# Tuning a minibinder against a Phytophthora calponin-homology domain protein

The surface this binder covered had a largely nonpolar middle, bordered by charged and polar side chains from neighboring helices and loops. It belonged to a calponin-homology (CH) domain-containing protein from Phytophthora, and the sequence used may be just one domain of that protein.

Target: MTFEQSDEMPRGMNDMYNWFNQFHFSRAVKNTARDFSDAVLLAEILAQLVPAWVQLHNYPSAHRFQQKLSNWETLNRKVLTRLKCGISRRHQEDLANSVPGAIELLLIQVKKTV

Starting binder, 72 residues: MEEFRKFLKTISKEEAEKLLDIIEEAIDELIDYLVEHYQENPDMSPEELYRSVMILFVLYRMYDETEEFLNQ

Every structure and every verdict on binding here came from prediction, not measurement.

Binder helix 2 ran from target K112 past L105 to a polar patch of S88, R90, H91 and D94, and the following loop touched R90. Helix 3 covered target P100, G101, E104, L105 and I108, then reached the stretch from P10 to M16. Each design was made from, and compared with, the best one so far, called the baseline.

## Y38→N

Binder Y38, in helix 2, lay against target R90, H91, D94 and L105 and hydrogen-bonded to D94. With asparagine there, predicted affinity was lower. The binder could no longer be placed reliably on the target. Asparagine can form hydrogen bonds, but it probably lacked the reach and broad face of the ring.

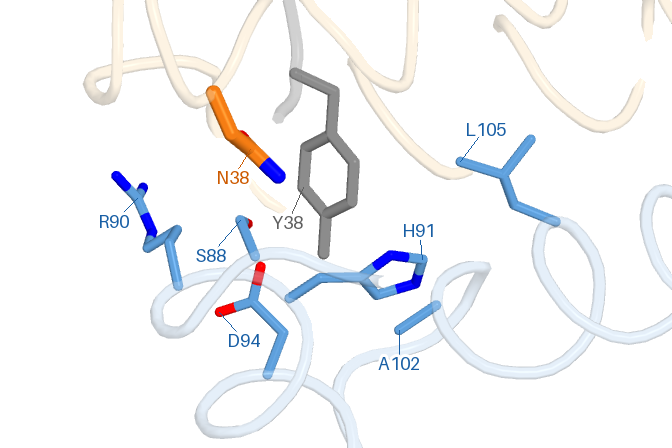
Y38→N beside target R90, H91, D94 and L105, with the old side chain in gray, the new one in orange and target residues in blue. Throughout, dashed lines are the polar contacts of just the one model drawn; the discussion ignores those that don't recur across predictions.

## V35→G + P42→W

V35 in binder helix 2 had no consistent target contact, while P42 in the following loop rested on target R90. The pair came out far behind in the prediction and gave no trustworthy pose. Glycine may have loosened the helix, or tryptophan may have crowded the loop, but neither was tested alone.

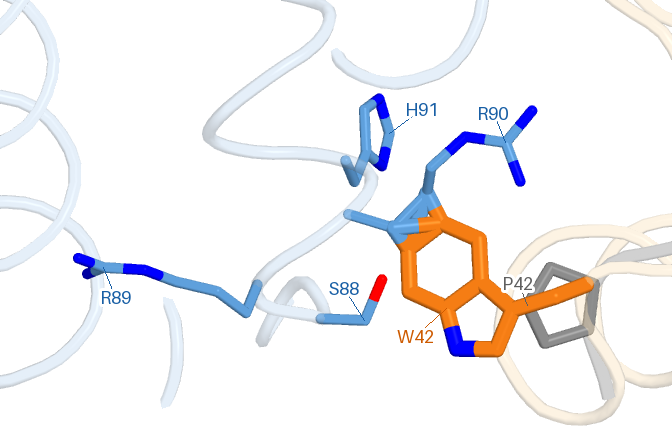
P42→W near target S88, R89, R90 and H91.

## Y50→D

In helix 3, binder Y50 touched target M13 and P100. Replacing it with aspartate was predicted to be neutral, so the baseline stayed. D50 only grazed P100. Elsewhere, binder Q39 gained a backbone hydrogen bond to target S88, and binder P42 lost its packing on target R90. The ring at position 50 appeared dispensable.

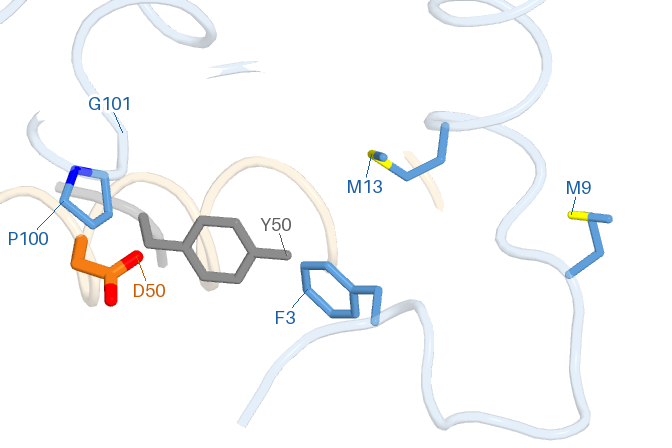
Y50→D with target M13, P100 and G101.

## V53→K + R61→H

Both mutations fell in binder helix 3, where V53 sat against target G101, E104 and L105, and R61 formed a salt bridge with target D15 near the like-charged R11. Together they were computed to be highly unfavorable. No dependable pose emerged. Forcing a long, charged lysine into valine's snug site was a plausible cause, though the histidine's share remained unknown.

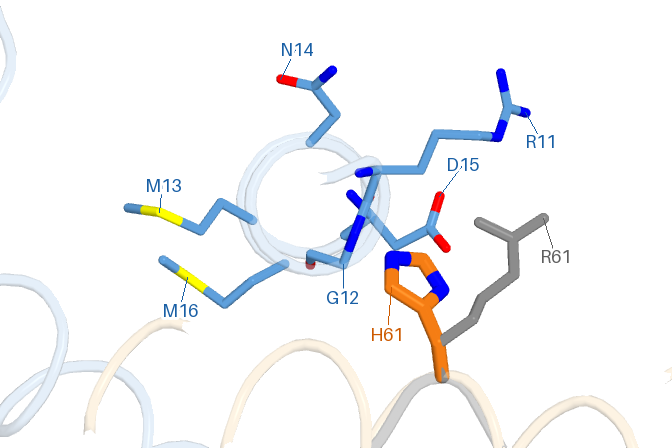
R61→H, overlaid on the earlier design's pose, near target R11, G12 and D15.

## I31→L

Binder I31, in helix 2, leaned on target K112. The leucine version came out ahead in the prediction and became the baseline. L31 still touched K112, and binder Q39 gained a hydrogen bond to the backbone of target S88. Leucine suits helices better than the beta-branched isoleucine and may have let helix 2 settle more comfortably, but the local contacts did not explain the gain.

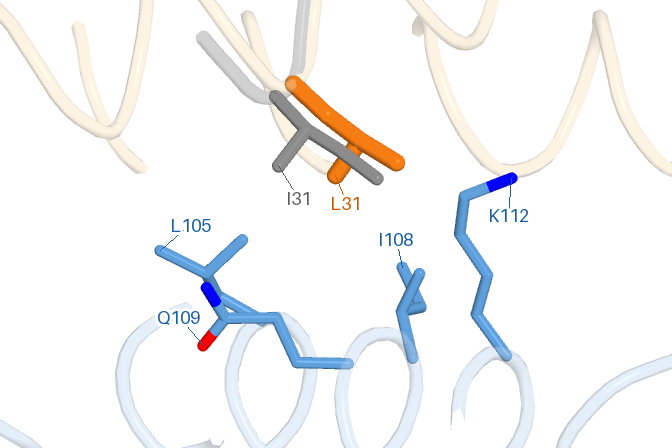
I31→L among target L105, I108, Q109 and K112.

## Y50→V + F57→W

In helix 3 of this baseline, Y50 touched target P100, and F57 lay on target M13, E104 and I108. The double mutant was expected to be a weaker binder. V50 kept P100, while W57 contacted target G12, D15, M16, I108 and K111 and hydrogen-bonded to the G12 backbone. Binder L49 lost target A102, and binder V53 lost G101. Since position 50 had tolerated aspartate, the larger ring nudging helix 3 was the likelier, though unproven, cause.

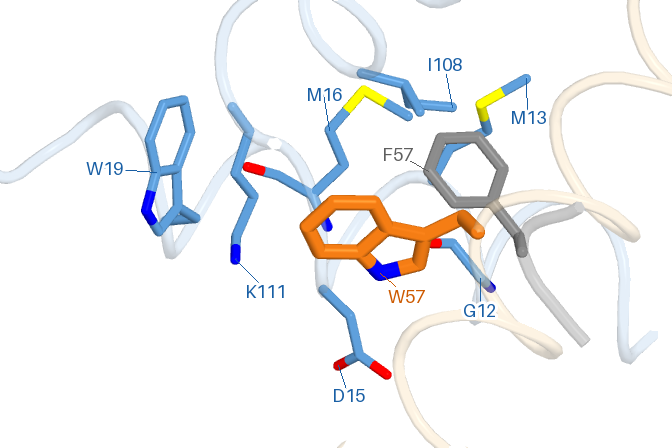
F57→W with target G12, D15, M16, I108 and K111.

## L34→I

L34 in binder helix 2 met target L105. Isoleucine left predicted affinity essentially unchanged and was not kept. I34 reached the same leucine, although binder Q39 lost its bond to the target S88 backbone. Either isomer seemed able to supply this nonpolar contact.

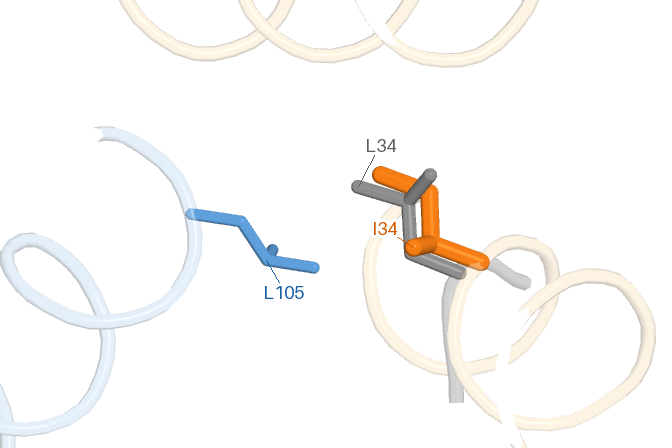
L34→I next to target L105.

## L49→E + R61→P

Binder L49 covered target G101 and A102, whereas R61, farther along helix 3, had no lasting partner in this baseline. The combination was predicted to be strongly deleterious, and the binder's position became uncertain. Either mutation could have been responsible: glutamate brought charge to a nonpolar contact, and proline tends to break helices.

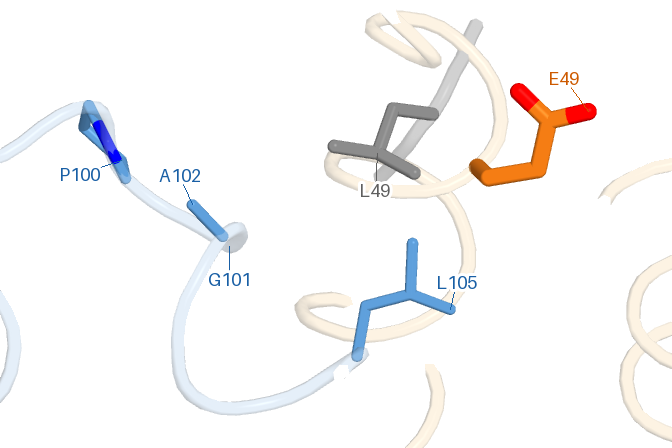
L49→E near target P100, G101, A102 and L105.

## V35→M + Q39→E

In binder helix 2, V35 just brushed target Q109. Q39 touched target I87 and H91 and hydrogen-bonded to H91 and the S88 backbone. This design fell behind in the prediction. M35 packed against target L105 and Q109, and binder P42 gained a backbone bond to target R90. E39 kept I87 and the S88 bond but lost H91, which may have outweighed the added packing.

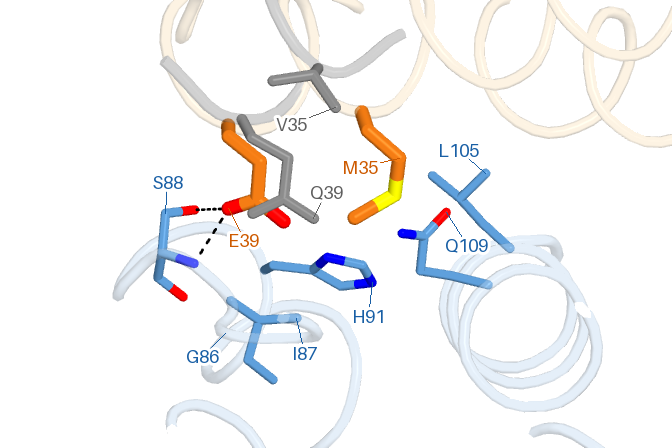
V35→M and Q39→E with target I87, S88, H91, L105 and Q109.

## F57→Y + Y60→E

These two rings in binder helix 3 shared target I108, and F57 also touched M13 and E104. Predicted affinity was much lower after the double mutation. Y57 lay against target G12, M13 and M16 and hydrogen-bonded to the D15 and M16 backbones. E60 still touched I108, while binder L34 lost target L105. With one ring redirected and the other replaced by an acid, I108 probably lost nonpolar cover that the new bonds could not repay.

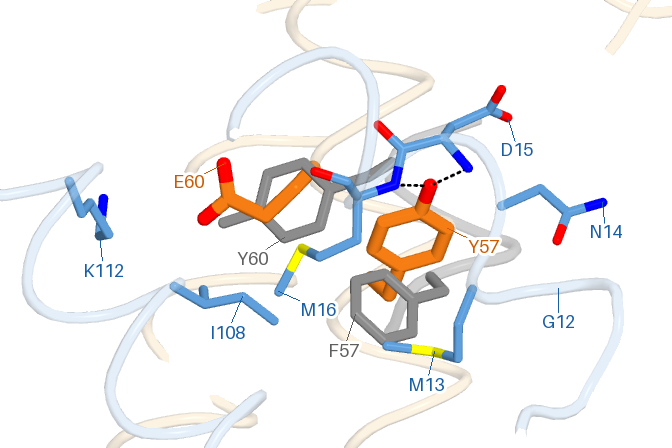
F57→Y and Y60→E with target G12, M13, D15, M16 and I108.

## R61→S

Binder R61, still without a steady contact in helix 3, was now changed alone. Serine was computed to be favorable and joined L31 in the baseline. S61 hydrogen-bonded to the backbones of target R11 and G12, and binder E65 and E68 both gained salt bridges to R11. Removing a long, positive side chain probably let the target's arginine approach those glutamates, while the small hydroxyl fitted against the backbone.

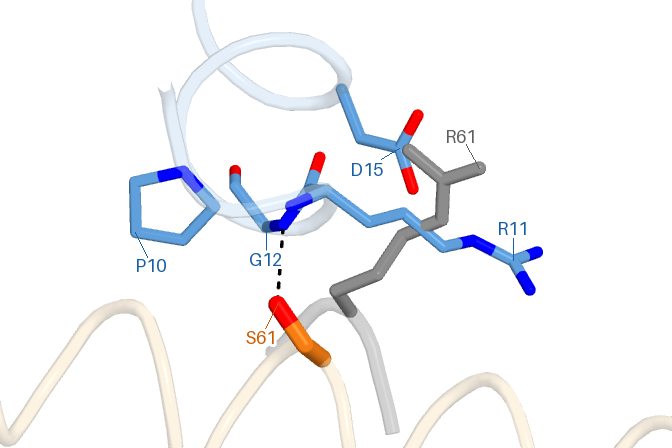
R61→S beside target P10, R11, G12 and D15.

## M44→E

M44, in the binder loop between helices 2 and 3, hydrogen-bonded through its backbone to target R90. The glutamate variant was expected to be a far weaker binder. It adopted a different pose, in which E44 had no stable target contact. Glutamate has the same backbone atoms, so the effect was probably indirect, with methionine perhaps helping to hold the loop in shape.

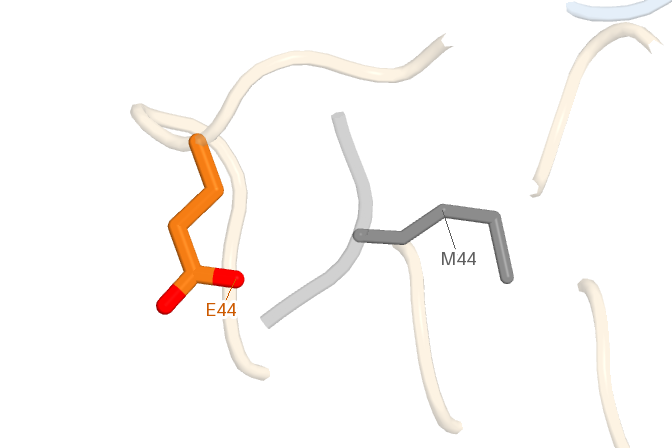
M44→E, with the old binder overlaid on the new pose and no target residue near enough to draw.

## Y38→Q + Q39→Y

These neighbors in binder helix 2 held the polar patch: Y38 touched target R90, H91, D94 and L105, and Q39 bonded to S88 and H91. Swapping them put the design far behind in the prediction. Q38 still bonded to D94 and touched H91, but lost R90 and L105. Y39 merely rested on S88. Backbone bonds appeared from binder Q38 to target S88 and from binder P42 to target R90, but apparently could not replace the ring's packing and the original glutamine's bonds.

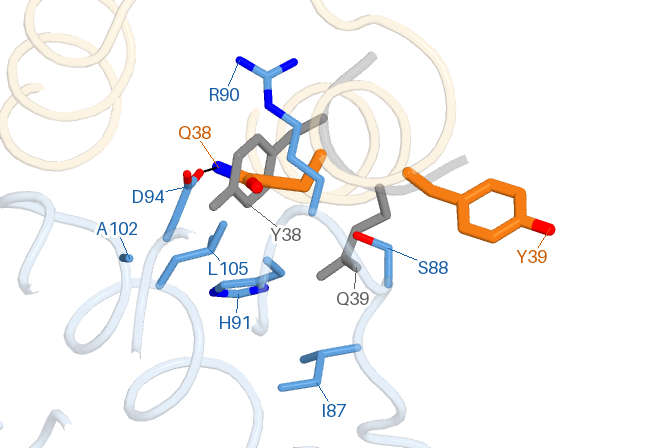
Y38→Q and Q39→Y with target S88, R90, H91, D94 and L105.

## Y38→L

Leucine next replaced binder Y38, removing the ring that spanned target R90, H91 and L105 and the hydroxyl that bonded to D94. The mutation was predicted to be severely deleterious, leaving no reliable pose. Taken with the asparagine and glutamine results, this suggested that the site needed tyrosine's combination of a flat surface and a polar tip.

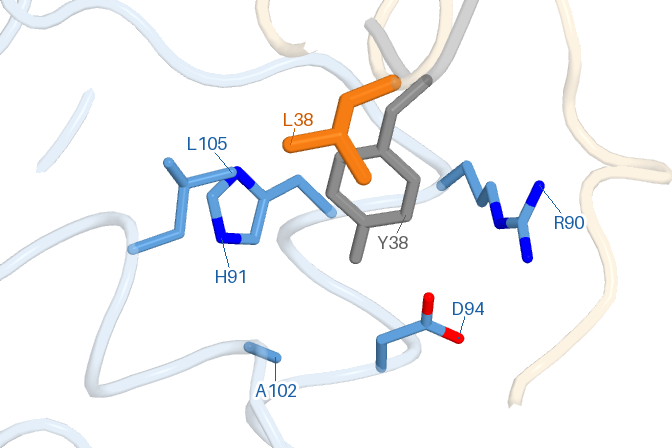
Y38→L, overlaid on the earlier design's pose, near target R90, H91, D94 and L105.

## L49→G

This mutation removed the side chain with which binder L49, in helix 3, covered target G101 and A102. Predicted affinity was far lower. G49 scarcely reached target L105, and the binder shifted. Some new contacts formed, but binder D28 lost its salt bridge to target K112, and binder Y38 lost target R90 and its bond to D94. Leucine probably helped seat the whole binder, and glycine may also have weakened the helix.

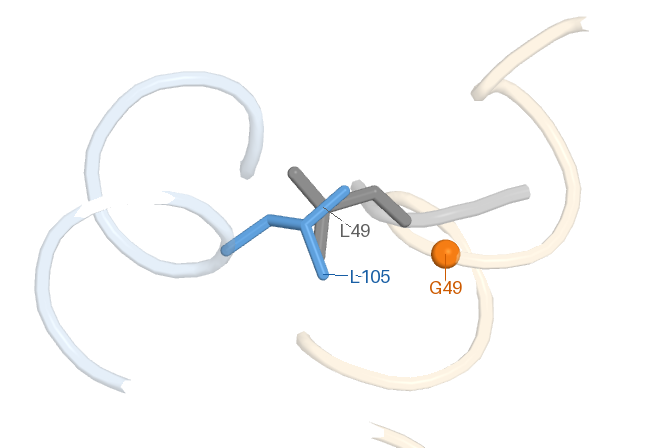
L49→G near target L105, with the old binder overlaid on the new pose.

## S61→Q

Binder S61, in helix 3, bonded to the backbones of target R11 and G12. Lengthening it to glutamine was computed to be very unfavorable. Q61 found no steady partner, binder M54 and F57 both lost target P10, and binder E65 no longer packed against R11. Polarity alone seemed insufficient, as glutamine, like arginine, was probably too long for so close an approach.

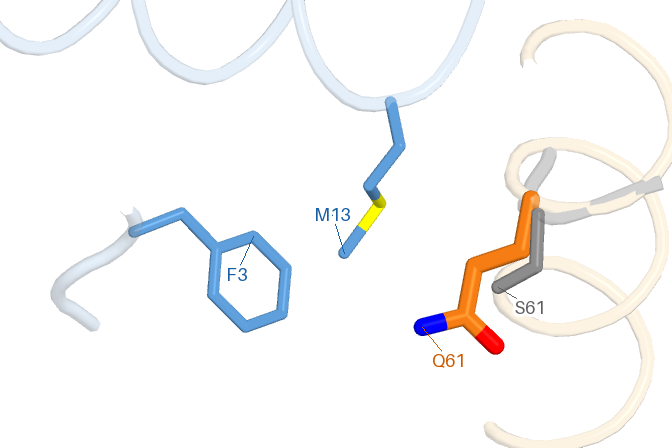
S61→Q near target F3 and M13, with the old binder overlaid on the new pose.

## Q39→E

Binder Q39, which bonded from helix 2 to target S88 and H91, became glutamate again, this time alone. The design came out far behind in the prediction. E39 made only glancing contact with target G86 and S88, and the hydrogen bonds were gone. Glutamate has nearly glutamine's shape but lacks its hydrogen-bond donor and adds a charge, a likely reason that both designs carrying it lost H91.

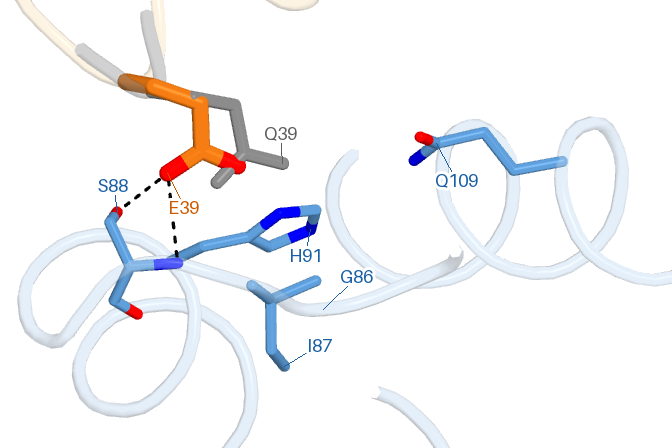
Q39→E with target G86, I87, S88 and H91.

## P42→E + D64→A

Binder loop residue P42 only skimmed target R90 in this baseline. D64, in binder helix 3, touched target R11 but sat near the like-charged D15. The pair was predicted to be beneficial, and both mutations were carried forward. E42 packed against R90, without a salt bridge, and A64 kept the R11 contact. Better loop contact, relief of repulsion from D15 and alanine's preference for helices could each have contributed, and the two mutations were never separated.

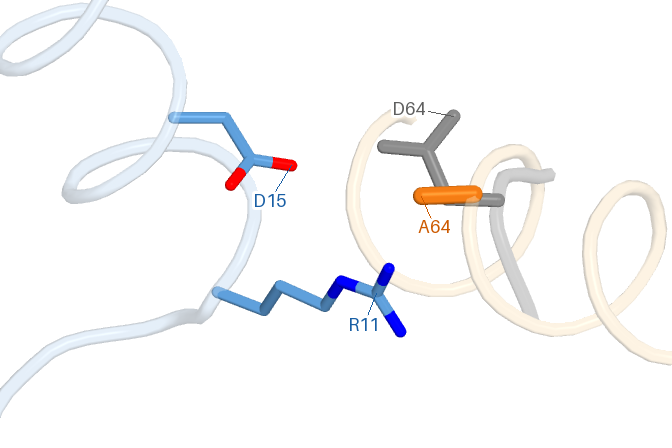
D64→A beside target R11 and D15.

## S61→D

Binder S61, in helix 3, now packed against target R11 as well as bonding to the R11 and G12 backbones. With aspartate, the design was expected to be a weaker binder. D61 preserved those contacts but placed negative charge near target D15. Binder A64 also lost R11, and binder R5 ended up near that same target arginine. A short side chain could apparently keep the bonds, with charge repulsion the likely cost.

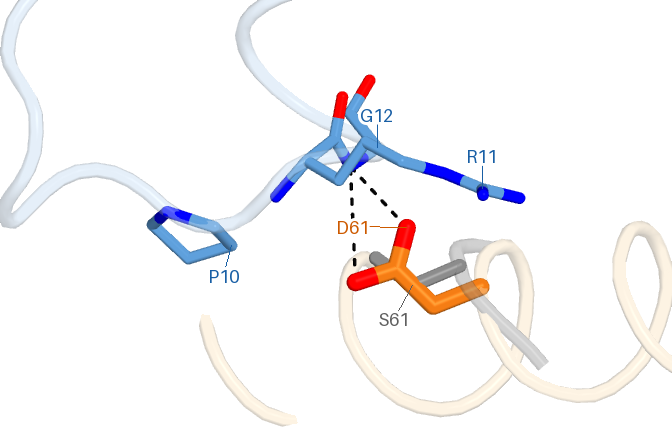
S61→D with target P10, R11 and G12.

## The final design: I31→L + P42→E + R61→S + D64→A

The best design carried these four mutations. Its predicted affinity was far higher than that of the starting binder, and its interface was modelled with confidence.

Final binder: MEEFRKFLKTISKEEAEKLLDIIEEAIDELLDYLVEHYQENEDMSPEELYRSVMILFVLYSMYAETEEFLNQ

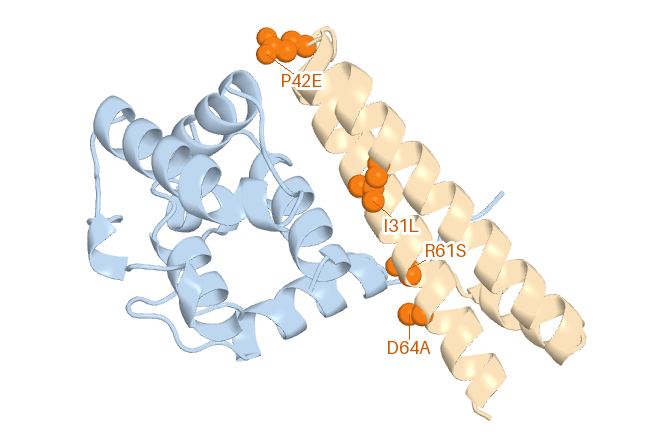
The final complex, with the target in pale blue, the binder in pale orange and the side chains changed from the start as orange spheres.

## What this target wanted from a binder

At the polar patch, the predictions favored tyrosine at binder position 38, spanning target R90, H91 and L105 while bonding to D94, and glutamine at 39 for S88 and H91. They also favored keeping M44 in the binder loop.

Across the middle, the preferred designs kept nonpolar cover: binder L49 and V53 over target G101, and binder L56, F57 and Y60 around target I108. Of these, only L49 was mutated alone. Leucine was preferred at binder position 31, beside the salt bridge from binder D28 to target K112, while position 34 accepted isoleucine and position 50 accepted aspartate.

Near target R11 and D15, the predictions favored a small, neutral hydrogen-bonding residue at binder position 61, with E65 and E68 placed to pair with R11. Binder A64 and E42 were supported only as a pair.

The predictions argued against acids at binder positions 39, 44 and 61, long side chains at 61, and giving up the ring at 38 or the leucine at 49. Less directly, double mutants cautioned against charge at 49, 53 or 60, bigger rings at 57, and glycine or proline within the helices. New hydrogen bonds did not rescue designs that disturbed this packing.